The target is a bacterial NADPH-dependent FMN reductase-like domain-containing protein, possibly a single domain of it: MIVLGINGSPRHQGNSSFLMSLFMEEMKKKGHETEVLSAVRLKINPCIGCGHCETKGVCIFDDDFTRIFLPAVIKADILVLSSPVYFYAFPAALKALIDRIQVLWSRKYRLELNEFKGRSRKGVLLAVGATRGKDLFDGLKLTARYFFDAACISYAGDLCYRGIDEKGELEKHPSVHEDVKHLVEDLIQ

The starting binder is a nanobody of 120 residues: EVQLVESGGGVVQPGRSLRLSCAASGFKLLLYYMHWVRQAPGKGLEWIGNIFSPANIRYNPSLKSLVTISRDDSTNTLYLQMNSLRAEDTAIYYCARSEGYGPSYGFDYWGKGTLVTVSS

Computed backbone of the complex, before any changes:
């Protein structure tokens, strides 16, 4: 299987990046092809709500979303979002990519192109948050659900860790390795 | 306030089927792992299965052929369908919530349970 990770963290080597690396290493051990894209390294325009994709099935912008992100998403069998929580939401760079998936939403619901017929595609959210609020991840989870749906991807699981703030803190978590292993085993069965 | 309320229990004859419901309030079921667990008289808790999404439903291997877990997101209700009931299926049935799946995730909210008695 082809496994695509989208790193939403604006910081290098943060806790969400570590969590993605654990996930990808387990996928590699199972013999799957892995690739990771970093949201902040893609040069894209935000969606402007122009509606062009609703009739044409393509975005008007010819940027890193169109050239790099979208082809990678279309090719992937498993799509993984890994992100910190910023203000109960995804960081801005990742959210800008999410908004641009309107092109696939349009292909699915307006143009009814059925381009993923016969393919089983699964989505996963990996998230870390600094605080311990009850609803800390609800916004991310709801956003991920609709993002995956737009891309014709089934939301198949998540791992969310609260109270993780300092660099390296998740590395000390007593069960994160086993949690990732169980999630990966669940996904590939 | 998070609440889980089971219903649909009662006395049922062996060989029959029964559908249990778990009404959830204070949160959206679709954002969490939801579980069914039962406790027979004088025994420990037995995990029946869970649902994260229609693409991720798991069952206790010993019960897999007898039960089906589903949910209705529009009514925020979890279901357990049980078929070919036996006297050994007599138990209190609970629904429970967890934030994740794996050894580090416990159940943070439980219902009060609904009694199923399988008796001729």
């Amino acid at each position: 299987m082809i496994v695509l990770g989208i790193n939403g963290s604006p910081r290098h080597q943060g806790n969400s990046s570590f969590l993605m690396s654990l996930f990808m290493e387990e996928m590699k051990k199972k013999g799957h092809e892995t690739e990771v894209l970093s949201a902040v390294r893609l040069k894209i325009n935000p969606c402007i709500g122009c509606g062009h994709c609703e009739t044409k099935g393509v975005c008007i912008f010819d940027d890193d979303f169109t050239r790099i992100f979208l082809p990678a998403v279309i090719k992937a069998d498993i799509l993984v979002l890994s992100s910190p929580v910023y203000f109960y939401a995804f960081p801005a760079a990742l959210k800008a990519l999410i908004d641009r998936i309107q092109v696939l939403w349009s292909r699915k619901y307006r143009l009814e192109l059925n381009e993923f017929k016969g393919r089983s595609r699964k989505g996963v959210l990996l998230a870390v948050g600094a605080t311990r609020g009850k609803d800390l991840f609800d916004g991310l989870k709801l956003t991920a659900r609709y993002f995956f749906d737009a891309a014709c991807i089934s939301y198949a699981g998540d791992l969310c860790y609260r109270g993780i703030d300092e660099k390296g803190e998740l590395e000390k978590h007593p069960s994160v390795h086993e949690d990732v292993k169980h999630l990966v085993e669940d996904l590939i069965q | 306030e998070v609440q889980l309320v089971e219903s649909g229990g009662g006395v049922v004859q062996p060989g029959r089927s029964l559908r249990l419901s778990c009404a959830a309030s204070g949160f959206k079921l679709l954002l969490y792992y939801m579980h069914w667990v039962r406790q027979a008289p004088g025994k420990g808790l037995e995990w029946i299965g869970n649902i994260f999404s229609p693409a991720n439903i798991r069952y206790n291997p010993s019960l897999k052929s007898l039960v089906t877990i589903s949910r209705d997101d529009s009514t925020n209700t979890l279901y357990l369908q049980m078929n070919s009931l036996r006297a050994e299926d007599t138990a209190i049935y609970y629904c429970a919530r967890s934030e994740g799946y794996g050894p580090s995730y416990g159940f943070d909210y439980w219902g009060k349970g609904t009694l199923v008695t399988v008796s001729s």

The site spans a stretch of target strand, Gly157 to Arg162, the loop leading into it, and helical residues including Asp138, Lys141, Leu142, Arg145, Asp179, His182 and Asp186. The binder's CDR1 meets the helix around Lys141, CDR2 covers the start of the strand and reaches Asp186, and CDR3 lies against the rest of the strand and the helix around His182. Numbering is sequential along each chain and follows no antibody scheme. None of these binders has been made or assayed, so every structure and binding effect is a prediction.

The first variant combines Leu31Ile in CDR1 with Ser104Gly in CDR3, and is expected to hurt binding. In the starting design, Leu31 rests against target Asp138, Lys141 and Leu142, with a backbone hydrogen bond to Lys141, while Ser104 hydrogen bonds to target Ser175 and Asp179. The variant cannot be placed reliably on the target. Either isoleucine's different branching or the missing hydroxyl could be responsible.

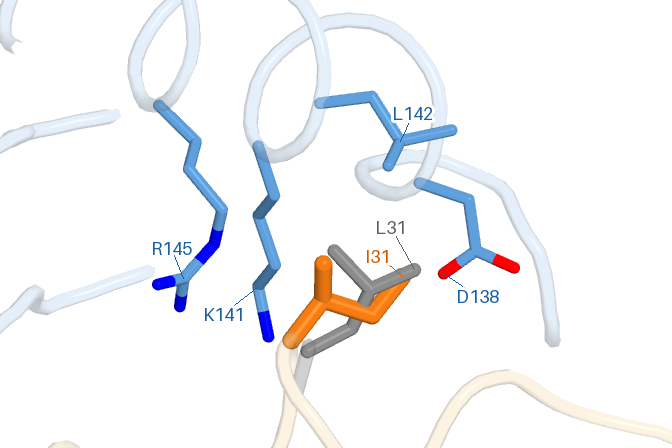
Leu31Ile, with the old side chain in gray, the new one in orange, and target Asp138, Lys141, Leu142 and Arg145 in blue. Dashes in these pictures mark polar contacts in a single prediction; the text follows the consensus of the predictions, so the two can differ.

Leu30Phe, in CDR1, is expected to make little difference. Leucine lies against target Arg145, and the larger ring reaches Leu142 as well. Elsewhere, binder Tyr101 gains a hydrogen bond to target Asp186, and binder Tyr105 meets target Tyr161. The added contacts bring no clear advantage, and the mutation is not kept.

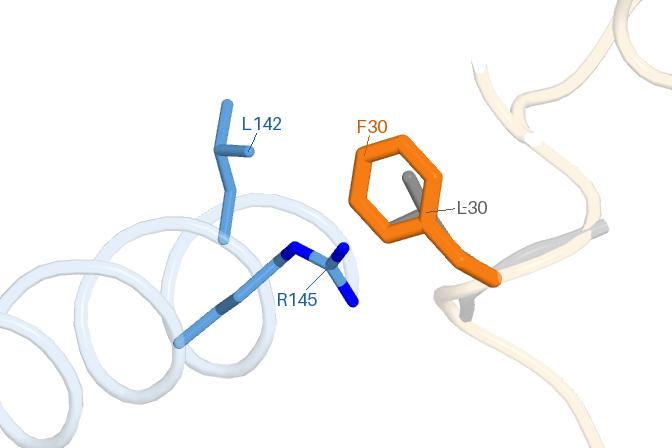
Leu30Phe beside target Leu142 and Arg145.

Pairing Leu30Asp with Ala55Tyr in CDR2 is expected to hurt. Aspartate might seem a natural partner for target Arg145, but it removes the nonpolar surface that leucine lays against that residue. Tyrosine adds bulk where alanine only grazes target Ser154. No dependable model of the complex emerges, and the two effects cannot be separated.

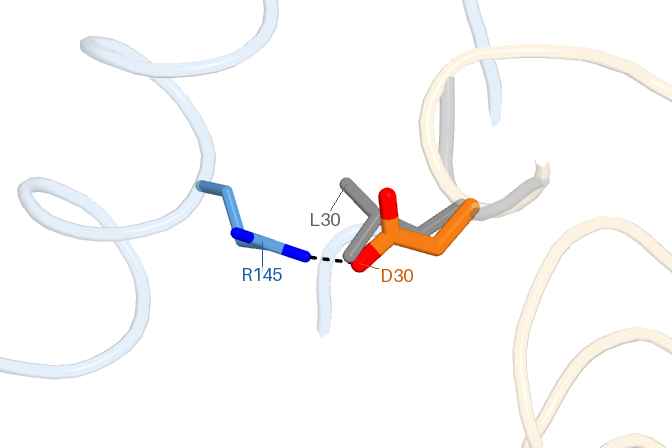
Leu30Asp beside target Arg145.

With Pro103Arg in CDR3, predicted binding stays about level. Proline sits against target Glu178 and His182, whereas arginine finds no lasting partner, which suggests that the proline's contacts contribute little. The starting design remains the best design so far.

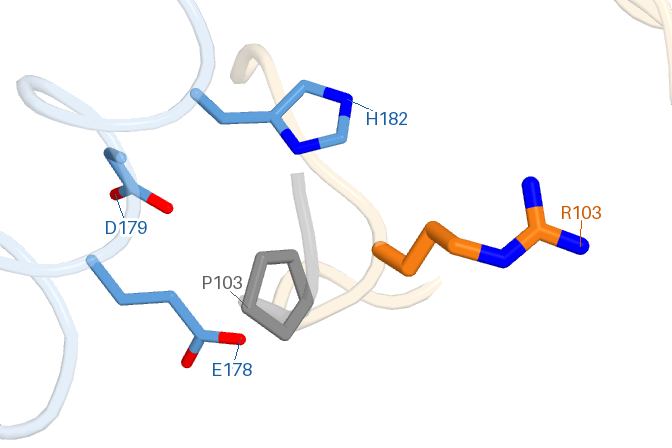
Pro103Arg with target Glu178, Asp179 and His182.

Phe52Tyr, in CDR2, is expected to hurt. The phenylalanine ring lies along target Tyr155, Ala156, Gly157 and Asp158, but with tyrosine the binder's position becomes uncertain. The only addition is a hydroxyl, which may lack either room or a hydrogen bond partner to repay the cost of leaving water.

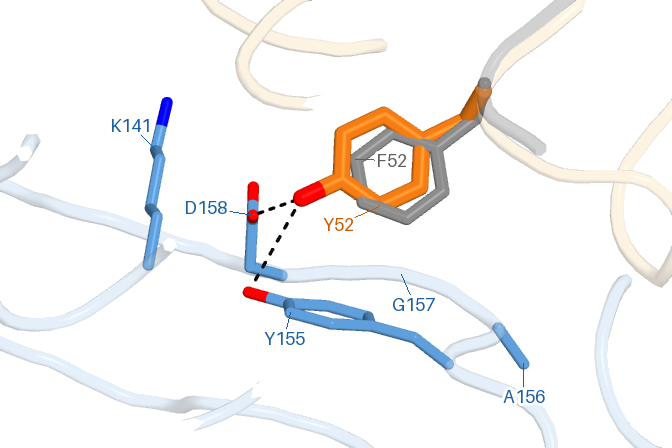
Phe52Tyr with target Lys141 and Tyr155 through Asp158.

The CDR3 mutation Glu99Ser is expected to be roughly neutral. Glutamate forms a salt bridge with target Arg162, and serine offers nothing steady in its place. Binder Tyr101 also loses its packing against target Asp186, and binder Tyr105 its hydrogen bond to the target Cys160 backbone. The salt bridge may add little net benefit, as is common when water competes for the charges. Glu99 stays.

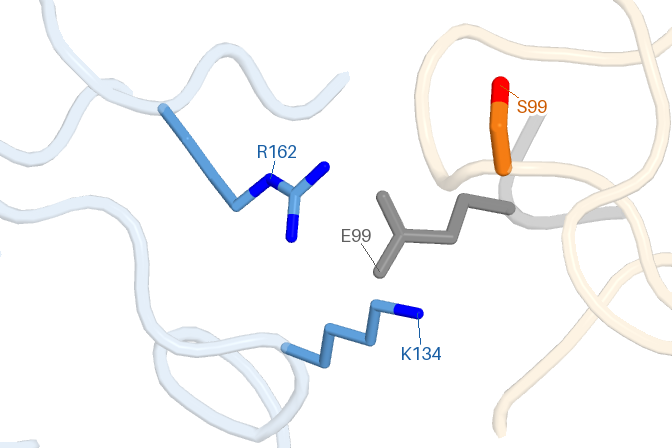
Glu99Ser with target Lys134 and Arg162.

Phe52Met is expected to help. Methionine keeps the contacts with target Tyr155, Ala156 and Gly157 but gives up Asp158. Binder Ala55 now settles against target Ala156, while binder Tyr101 leaves Asp186. A flexible, nonpolar chain may follow this surface more easily than a rigid ring, even though it touches less of the strand. This variant becomes the best design so far.

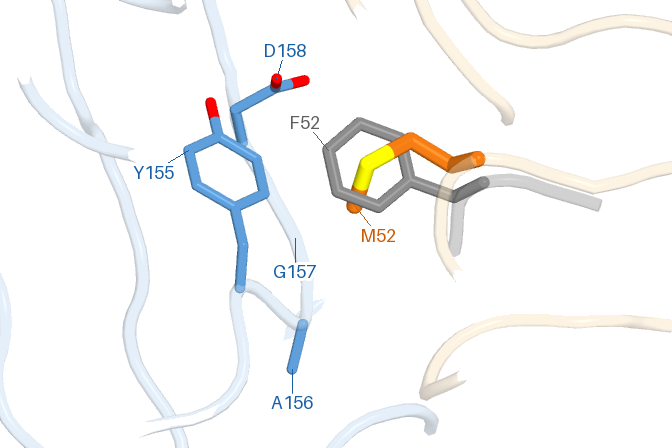
Phe52Met along target Tyr155, Ala156, Gly157 and Asp158.

On that background, Leu31Lys is expected to hurt badly. Leucine's seat among target Asp138, Lys141 and Leu142 gives way to a complex with no reliable arrangement. Lysine could in principle pair with Asp138, but it would also bring a positive charge near Lys141, in a spot that seems to favor a hydrocarbon side chain.

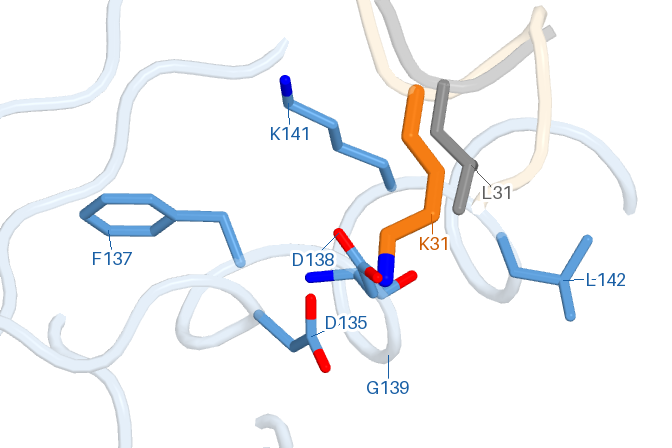
Leu31Lys, overlaid on the earlier design's pose, with target residues including Asp138, Lys141 and Leu142.

The double mutation Leu30Arg and Ala55Arg is also expected to hurt severely. Leu30 normally touches target Arg145 and Ala55 touches target Ala156, but the variant has no trustworthy placement. Repulsion from Arg145 and crowding near Ala156 are both plausible causes.

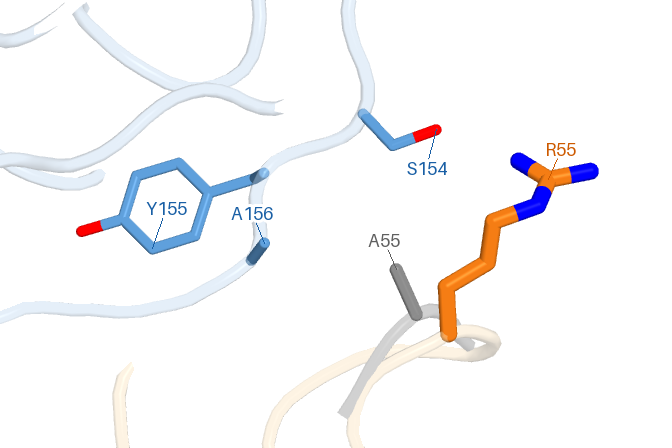
Ala55Arg, overlaid on the earlier design's pose, with target Ser154, Tyr155 and Ala156.

Together, Met52Phe, Asn56Ser and Tyr105Ser are expected to leave binding much the same. Phenylalanine regains target Asp158. In CDR2, Ser56 preserves asparagine's hydrogen bond to the target Ala156 backbone and nestles against that residue as binder Ala55 withdraws. Ser105 loses tyrosine's bond to the target Cys160 backbone, while binder Glu99 and Tyr101 pick up target Phe137 and Asp186, respectively. Gains and losses may cancel, and none of the mutations is carried forward.

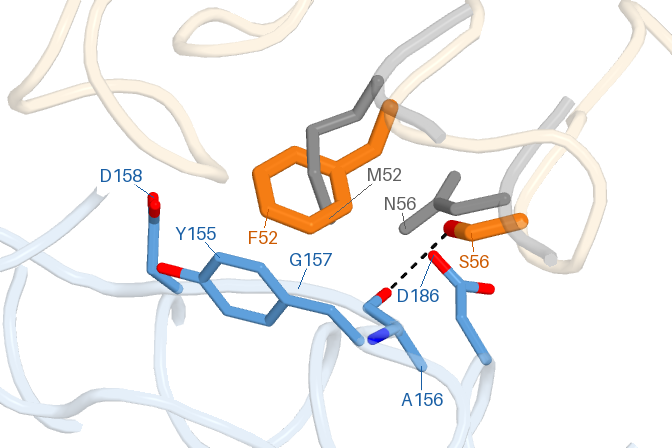
Met52Phe and Asn56Ser with target Tyr155 through Asp158 and Asp186.

Gly102Glu, in CDR3, is expected to hurt. Glycine only brushes target Asp179, whereas glutamate presses against it and brings two negative charges together. Repulsion is the likely explanation, though losing glycine's backbone freedom could also matter.

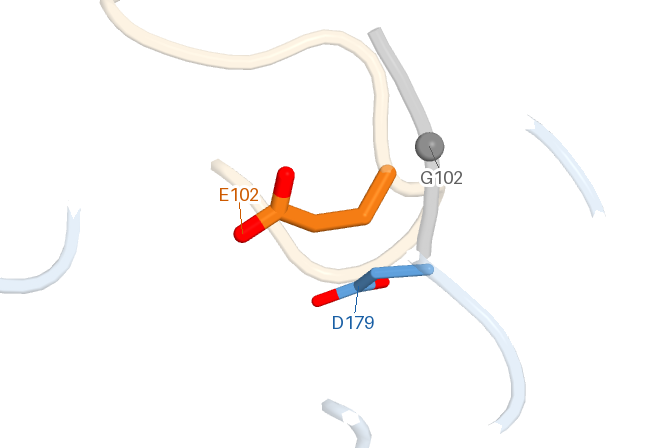
Gly102Glu beside target Asp179.

A variant carrying Tyr33Thr in CDR1 and Tyr101Phe in CDR3 is expected to hurt. Tyr33 lightly touches target Gly157 and Asp158, and threonine makes no stable contact. Phe101 extends the tyrosine's packing from target His182 to Leu183 and Asp186. Binder Asn56 and Ser104 gain hydrogen bonds, although Ala55 loses target Ala156. These mostly richer contacts do not explain the setback.

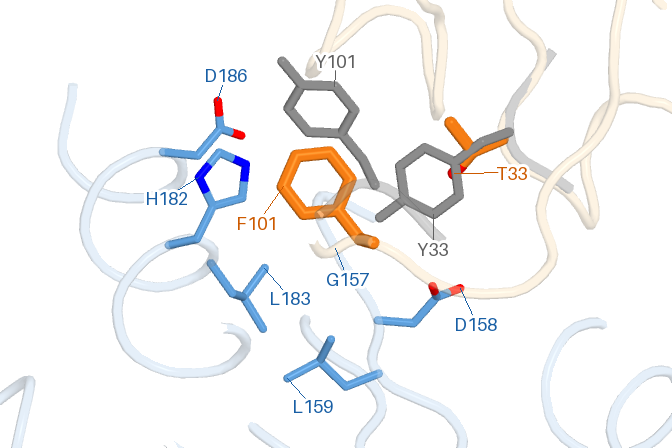
Tyr101Phe and Tyr33Thr with target Gly157 through Leu159, His182, Leu183 and Asp186.

Combining Arg58Lys in CDR2 with Glu99Asp and Ser104Asp is expected to hurt as well. The conservative replacements retain their salt bridges, Lys58 with target Asp186 and Asp99 with target Arg162, and binder Tyr101 gains target Leu159. Asp104, however, loses serine's hydrogen bond to target Asp179. An acid is probably a poor neighbor for that residue, but the shorter side chains at 58 and 99 may share the blame.

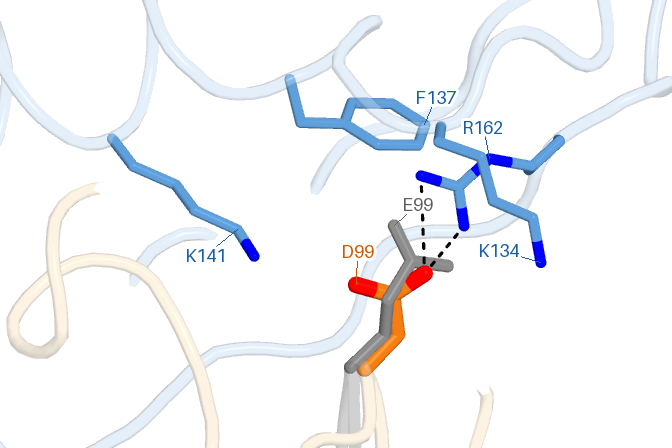
Glu99Asp with target Lys134, Phe137, Lys141 and Arg162.

Lys28Ala in CDR1, joined by Met52Phe, is expected to hurt. Lys28 has no regular partner on the target, while Met52 lies along target Tyr155 to Gly157. The variant's binding geometry is unresolved. The result agrees with the earlier preference for methionine, although an indirect role for Lys28 cannot be excluded.

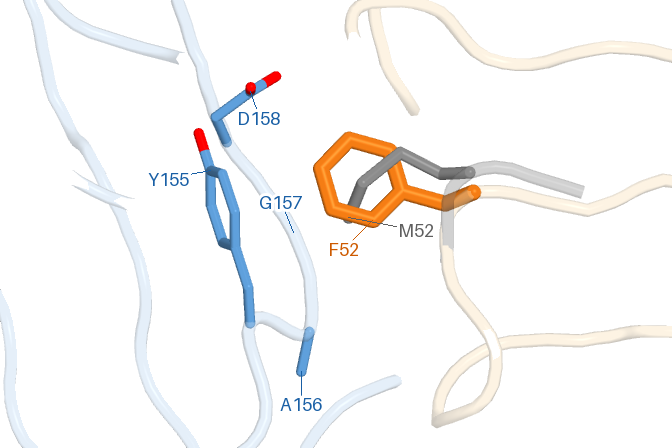
Met52Phe along target Tyr155 through Asp158.

Asn56Ser with Gly100Ser in CDR3 is expected to help greatly. Position 56 trades its hydrogen bond to the target Ala156 backbone for packing against that residue. Where Gly100 has no steady contact, serine touches target Cys160 and hydrogen bonds to its backbone. Binder Tyr32 also packs against target Asp138, and binder Glu99 adds contact with target Phe137 and a backbone hydrogen bond to Lys141. Anchoring CDR3 to the strand is an attractive explanation, but neither mutation is tested alone. Both enter the best design so far.

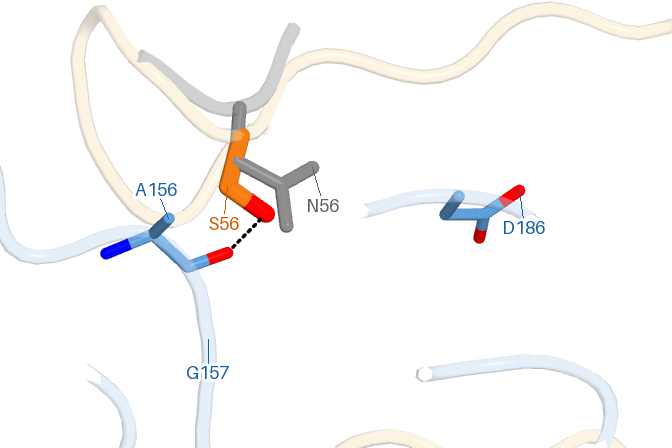
Asn56Ser with target Ala156, Gly157 and Asp186.

From there, Leu31Ile, Ser100Leu and Tyr105Ile together are expected to hurt substantially. They reshape the side chain that fits against target Asp138, Lys141 and Leu142, remove the hydroxyls that bond to the target Cys160 backbone, and take away the ring that meets target Tyr161. With no credible model of the bound variant, the loss cannot be assigned to any one change.

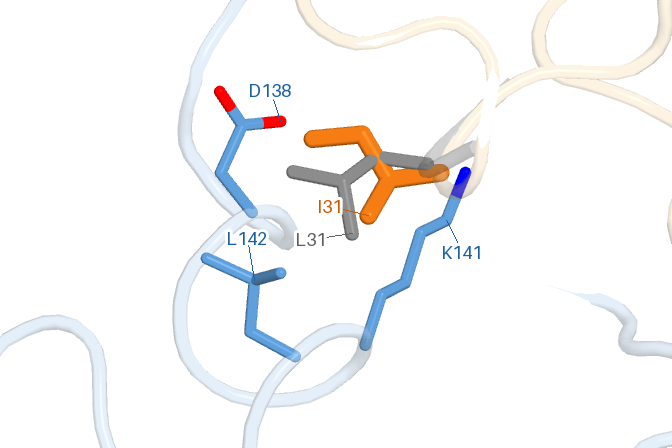
Leu31Ile with target Asp138, Lys141 and Leu142.

The combination of Leu30Phe, Pro103Arg and Tyr105Asp is expected to help. Phe30 again adds target Leu142 to leucine's contact with Arg145. Where proline only skims target Asp179, Arg103 hydrogen bonds to it through the binder backbone and also bonds to target His182. Asp105 gives up tyrosine's hold on target Cys160 and Tyr161, remaining just within reach of Cys160. Meanwhile, binder Ser100 gains target Asp158 and Leu159, and binder Ser104 bonds to target His173. Leu30Phe and Pro103Arg are each neutral in the starting design, so the benefit may depend on their combination, the new background or Asp105. All three are kept.

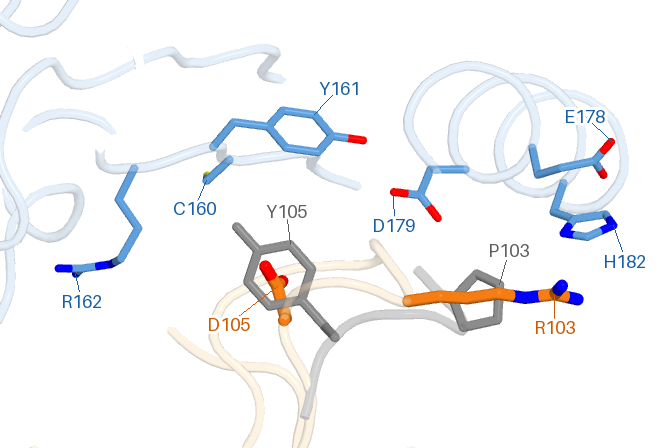
Pro103Arg and Tyr105Asp with target Cys160 through Arg162, Glu178, Asp179 and His182.

This variant is the best overall, with a confidently modelled interface and predicted binding far better than at the start. It carries Leu30Phe, Phe52Met, Asn56Ser, Gly100Ser, Pro103Arg and Tyr105Asp: EVQLVESGGGVVQPGRSLRLSCAASGFKLFLYYMHWVRQAPGKGLEWIGNIMSPASIRYNPSLKSLVTISRDDSTNTLYLQMNSLRAEDTAIYYCARSESYGRSDGFDYWGKGTLVTVSS

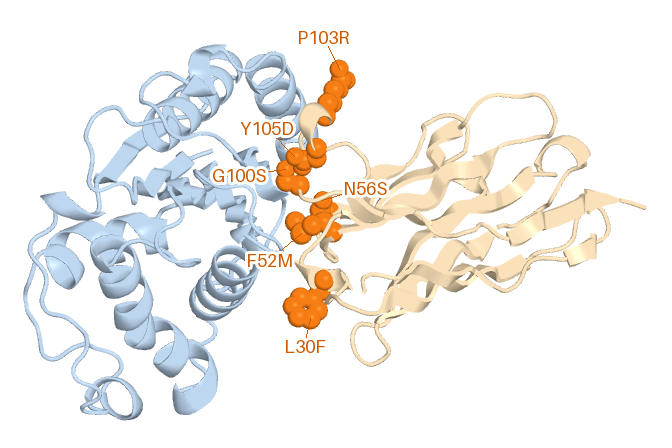
The whole final complex, with the target in pale blue, the binder in pale orange, and side chains that differ from the start as orange spheres.

The predictions favor a binder that combines nonpolar packing with hydrogen bonds to the target's backbone from Tyr155 to Cys160. In CDR1, that means leucine or phenylalanine at 30 against target Arg145, leucine at 31 beside target Lys141 and Leu142, and Tyr32 bonded to target Asp138. In CDR2, methionine is preferred at 52, with small neighbors in Ser53, Ala55 and Ser56, while Arg58 pairs with target Asp186. In CDR3, the favored design holds the strand through Ser100 and the backbone of Tyr101, whose ring lies against target Leu159, His182, Leu183 and Asp186. Binder Tyr33 adds a bond to the strand, and Arg103 and Ser104 supply further polar contacts. The salt bridge from binder position 99 and the ring at 105 appear dispensable.

The predictions disfavor lysine at binder position 31, tyrosine at 52 and glutamate at 102, next to target Asp179. Less certainly, because the evidence comes from combined mutations, they also argue against charge at 30, isoleucine at 31, bulk at 55 or 100, an acid at 104, and replacing Tyr33 and Tyr101 together.